The target is acyl carrier protein.

Target sequence: MSTDLREFVVSALRDMKFDVESATDETPLGDGGLELESLSLAELVMQLDKFGVEFSDEEMEKLTDLNLGEFTEEVNRRAEAK

Starting minibinder sequence: SRREALRAWRRANREQARKVMALFREGVRLASVGDPEGERTLAEIFDLVRELRPIHGEVKAAA

Modelled complex:
Amino acid sequence: MSTDLREFVVSALRDMKFDVESATDETPLGDGGLELESLSLAELVMQLDKFGVEFSDEEMEKLTDLNLGEFTEEVNRRAEAK
Amino acid sequence: SRREALRAWRRANREQARKVMALFREGVRLASVGDPEGERTLAEIFDLVRELRPIHGEVKAAA
């Protein structure tokens, strides 16, 4: 049984007014894709805390290098490890 | 120059994100030990981030 936080992540991004309707798993979180800046990324990560998902400051700086699919996969992996 | 201003804005945005996350982690720690200030801090941090975050579509990666 896999944890399914993808829809939660997409819903949070939609609430923050990012263009998730054109997004795919290949869409970068950062430049060229959704273009999350560091504060928006922090807001997203804070919402994931209730699922036991945590990222260090160093990890946070690298998250915008991921695409949506990679990010949600990492989120799911961390949620399952809790 | 525009390029320098953009770099400065991104740096400030990253610094604010670090501060917000540090405050968030402290709020979680306080709440975990039953300190009522923890819950208040967490609620205020969410509101603060929303106020500080640039409006998407107007200020994406440029200032």

All structures and binding outcomes described here come from computation, and none has been measured.

The first variant, K60H in helix 2 of the binder, is predicted to leave the stability of the complex about the same. K60 rests against target E35, whereas the histidine finds no lasting partner, and binder F46 also loses touch with target Q47. Neither contact appears essential. The starting design remains the template, the best design so far, on which each new variant is built.

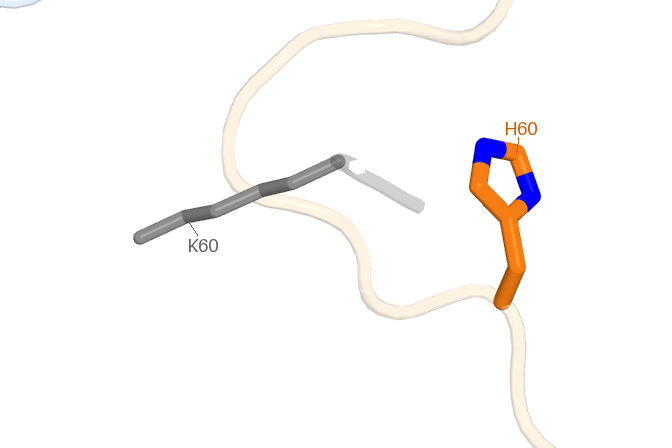
K60H, with the old binder laid onto the new pose, the old side chain gray and the new one orange; target residues, blue in the close-ups, are too distant to appear here. Throughout, dashed lines are the polar contacts of just the one model drawn; only those that persist from model to model count as bonds in the text.

V49S, also in helix 2, is predicted to destabilize the complex greatly. The valine sits against target E43 and M46, and with serine the binder has no reliably modelled placement. A small hydroxyl group is probably a poor substitute for branched hydrocarbon against methionine and the aliphatic stem of glutamate. The template keeps V49.

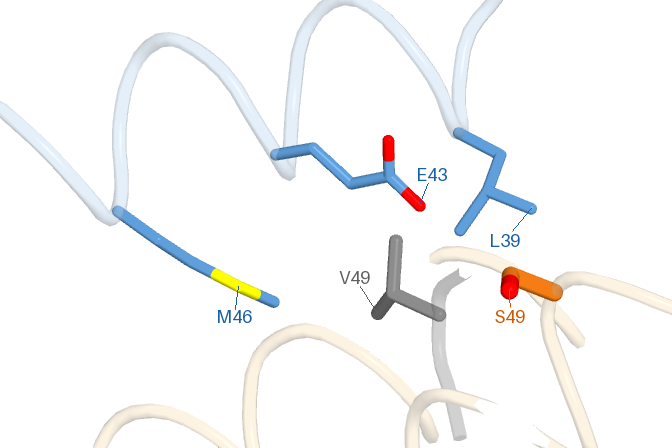
V49S with target L39, E43 and M46.

A large predicted destabilization follows from R53G. In the template, this helix 2 arginine forms a salt bridge with target E43, donates a hydrogen bond to the backbone of target M16, and lies against M16 and S40. Glycine has no side chain to do any of this and may also loosen the helix. The variant's binding geometry is uncertain, and it is set aside.

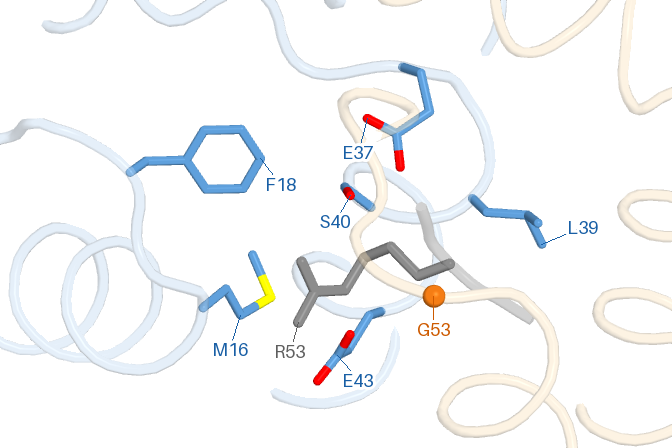
R53G laid onto the template's pose, with target residues including M16, S40 and E43.

In helix 1, V28D is predicted to destabilize the complex severely. The valine only grazes target D49, yet aspartate leaves the binder without a well-defined position. Repulsion between neighboring carboxylates is a plausible cause, suggesting that even a marginal contact can restrict the choice of charge. Valine stays.

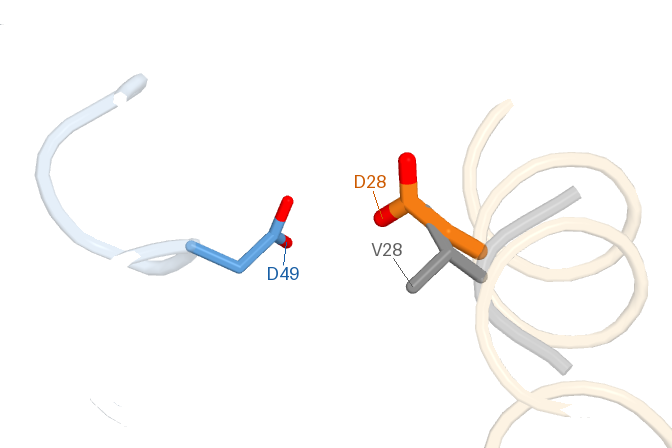
V28D beside target D49.

The replacement V49K strongly destabilizes the modelled complex and is dropped. Where valine fits against target E43 and M46, lysine yields no dependable arrangement, although it could in principle pair with the glutamate. Taken with the serine result, this suggests that the site calls for a compact, nonpolar side chain.

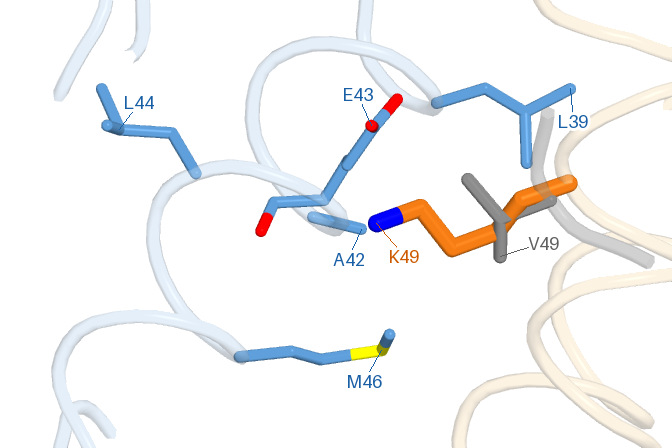
V49K superposed on the template's pose, near target L39, E43 and M46.

L42I, in helix 2, is predicted to stabilize the complex, and this variant becomes the template. Neither leucine nor isoleucine makes persistent contact with the target, so the interface does not explain the gain. An adjustment of packing within the binder is one possibility.

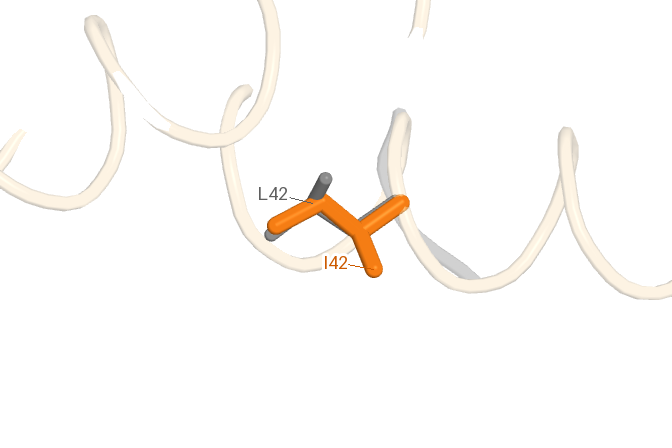
L42I, with no target residue near enough to be drawn.

With R53P, the prediction is a greatly destabilized complex. Proline cannot reproduce the arginine's bonds to target E43 and the M16 backbone, and no trustworthy bound structure emerges. Its ring may also distort helix 2, though the glycine result suggests that losing the arginine is damaging in itself. The template is unchanged.

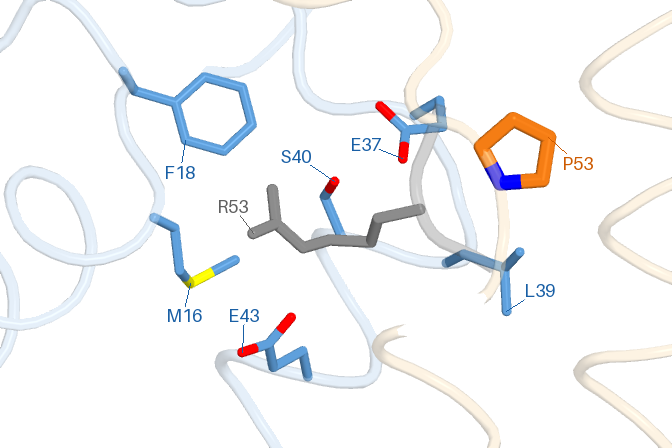
R53P laid onto the template's pose, with target M16, S40 and E43 among the surrounding residues.

L52A makes little difference to predicted stability. This helix 2 leucine only brushes target L39, as does alanine. Elsewhere, binder R14 parts from target S38, and binder R53 loses its hydrogen bond to target M16 and its packing against S40. The salt bridge to target E43 survives, which may be why these losses are tolerated. With no gain, the template retains L52.

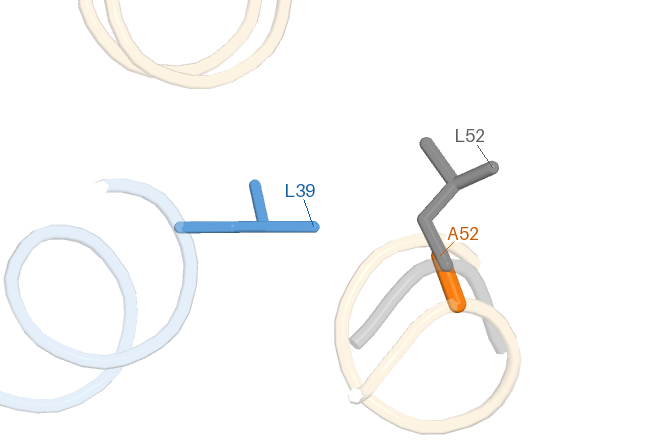
L52A next to target L39.

H56F is predicted to stabilize the complex. The histidine, late in helix 2, lies against target F18, while phenylalanine settles against target L39 instead. Covering a leucine with a nonpolar ring plausibly outweighs the accompanying loss of contact between binder R14 and target S38, and between binder P54 and target E37. H56F joins L42I in the template.

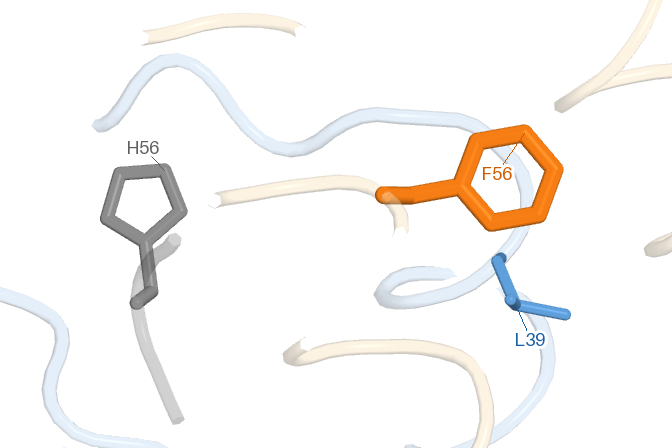
H56F and target L39, with the old binder laid onto the new pose.

The helix 1 replacement N13R destabilizes the predicted complex. Asparagine touches target E37 and hydrogen-bonds to the backbone of target S38 and L39. Arginine trades those bonds for a salt bridge with E37 and contact with L39. Other contacts appear, including a salt bridge from binder R10 to target D31, but binder R53 loses its hydrogen bond to target M16 and its packing on S40. The short amide's fit to the backbone seems worth more than the added charge pairs, and N13 is kept.

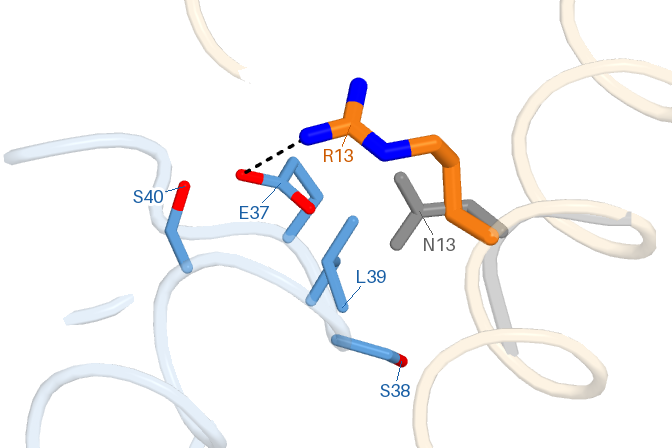
N13R with target E37, S38, L39 and S40.

Enlarging a helix 2 ring through F46W is predicted to destabilize the complex greatly. Phenylalanine lies across target M46 and Q47. Tryptophan keeps both partners and also reaches target E43, while the template's salt bridge between binder R50 and that glutamate disappears. The bulkier indole may crowd the charged site, so that broader contact gives a poorer fit. The variant is not carried forward.

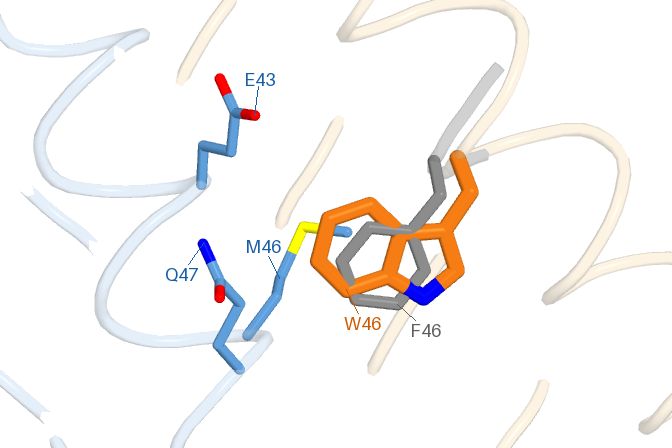
F46W with target E43, M46 and Q47.

For I45S, the computed outcome is a stabilized complex. The helix 2 isoleucine presses on target M46, which serine hardly reaches. Binder V49 also leaves that methionine, but binder V20 comes into contact with it, and binder N13 and L52 close onto target L39. The smaller residue may let the helices seat more favorably, with the benefit arising at other positions. The template now carries L42I/I45S/H56F.

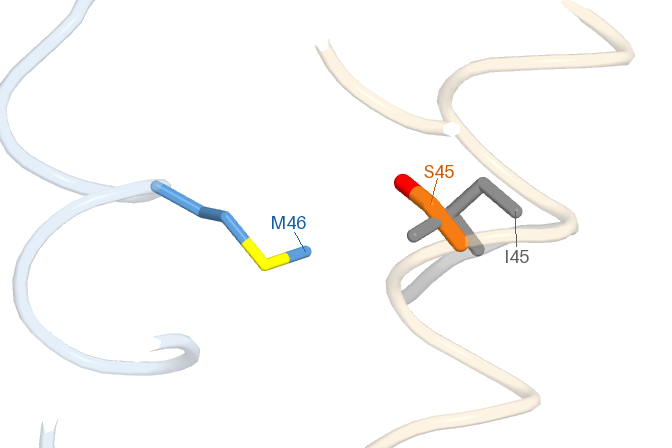
I45S beside target M46.

R53K is predicted to destabilize the complex sharply. In this template, arginine contacts target M16, L39 and S40, hydrogen-bonds to S40 and the M16 backbone, and pairs with target E43. Lysine preserves the charge but gives no credible binding mode. All the replacements tried here thus point to a need for the guanidinium group, whose flat, forked shape can serve several partners at once. R53 stays.

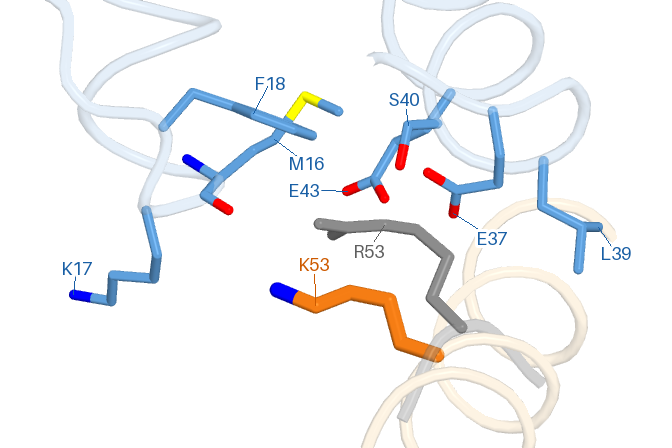
R53K superposed on the template's pose, with target residues including M16, L39, S40 and E43.

Predicted stability is essentially unchanged by A17G. The helix 1 alanine nestles against target S38 and L39, whereas glycine only skims these residues and target A42. The methyl group apparently contributes little despite its place in the interface. Removing it brings no advantage either, so the template keeps alanine.

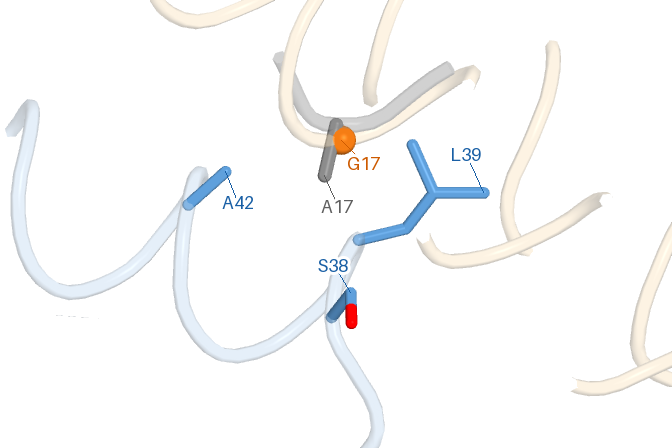
A17G with target S38, L39 and A42.

F24R, in helix 1, is predicted to destabilize the complex. Both side chains lie against target M46 and D49, and arginine adds a salt bridge to the aspartate, while binder R53 gains packing against target E43. The aromatic ring is probably the better neighbor for methionine, and the new ion pair may not repay the cost of drawing a charge out of water. F24 is retained.

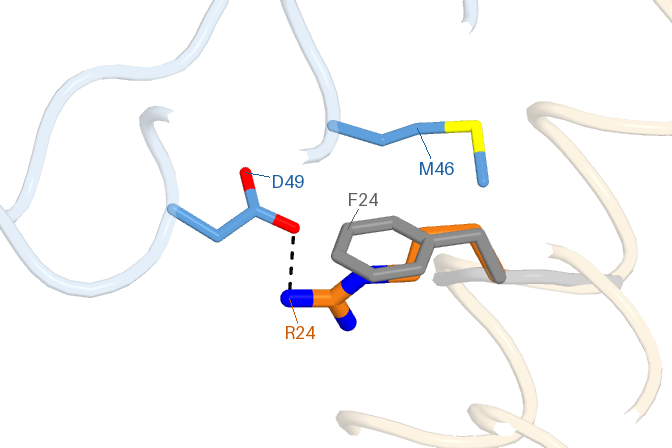
F24R with target M46 and D49.

The modelled complex is greatly destabilized by R25Y. This helix 1 arginine hydrogen-bonds to the backbone of target F55 and forms a salt bridge with target D57. Tyrosine does neither, making only glancing contact with target D49, E54 and F55. A neutral, rigid ring seems ill suited to this acidic stretch, and the arginine stays.

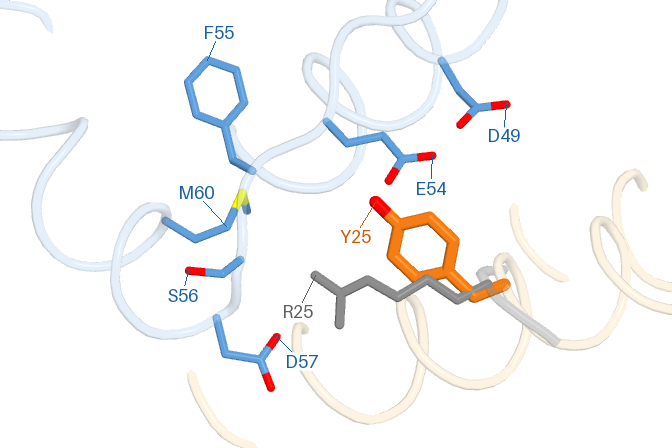
R25Y with target residues including D49, E54, F55 and D57.

F46V is predicted neither to stabilize nor to destabilize the complex appreciably. Valine gives up the ring's contact with target Q47 and scarcely meets target M46, but binder V49 regains its contact with the methionine, perhaps in compensation. Set beside the tryptophan variant, made on an earlier template, this suggests that the position tolerates shrinking better than growth. The template keeps F46.

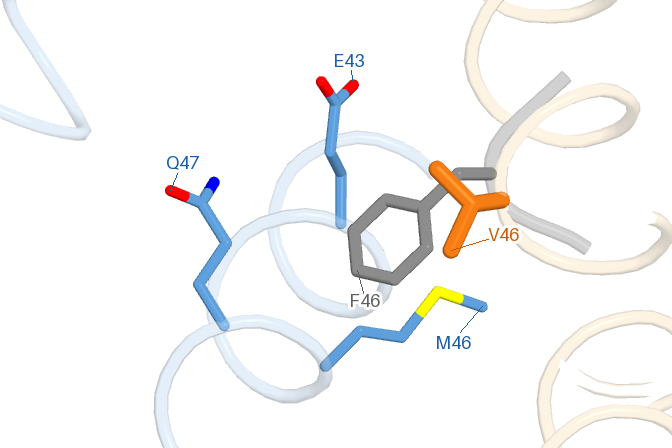
F46V with target E43, M46 and Q47.

The best design overall is L42I/I45S/H56F, whose complex is predicted to be far more stable than that of the starting design, with a confidently modelled interface.

Final sequence: SRREALRAWRRANREQARKVMALFREGVRLASVGDPEGERTIAESFDLVRELRPIFGEVKAAA

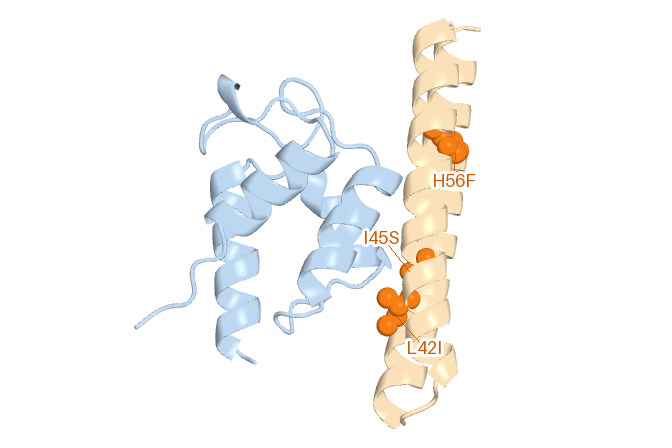
The final complex, with the target pale blue, the binder pale orange and the side chains of L42I/I45S/H56F as orange spheres.

Against this target, the predictions favor a binder that surrounds a nonpolar patch with well-placed polar groups. Binder positions 53 and 25 call for arginines, each combining a salt bridge, to target E43 and D57 respectively, with a hydrogen bond to the target backbone. Position 13 favors asparagine, which engages the backbone of target S38 and L39. Binder R10, R18 and R50 add salt bridges, although no variant tests them directly.

The nonpolar patch centers on target L39 and M46. It favors phenylalanine at binder positions 24 and 56 and a compact hydrophobic residue at 49, with the untested V20 and M21 helping to cover the methionine. Serine is preferred to isoleucine at binder position 45, and isoleucine to leucine at 42, while positions 17, 46 and 52 tolerate smaller residues. The predictions argue against an acid at binder position 28, tryptophan at 46, polar or charged residues at 49, and even lysine at 53. They also disfavor adding a salt bridge at the expense of backbone hydrogen bonds or aromatic packing.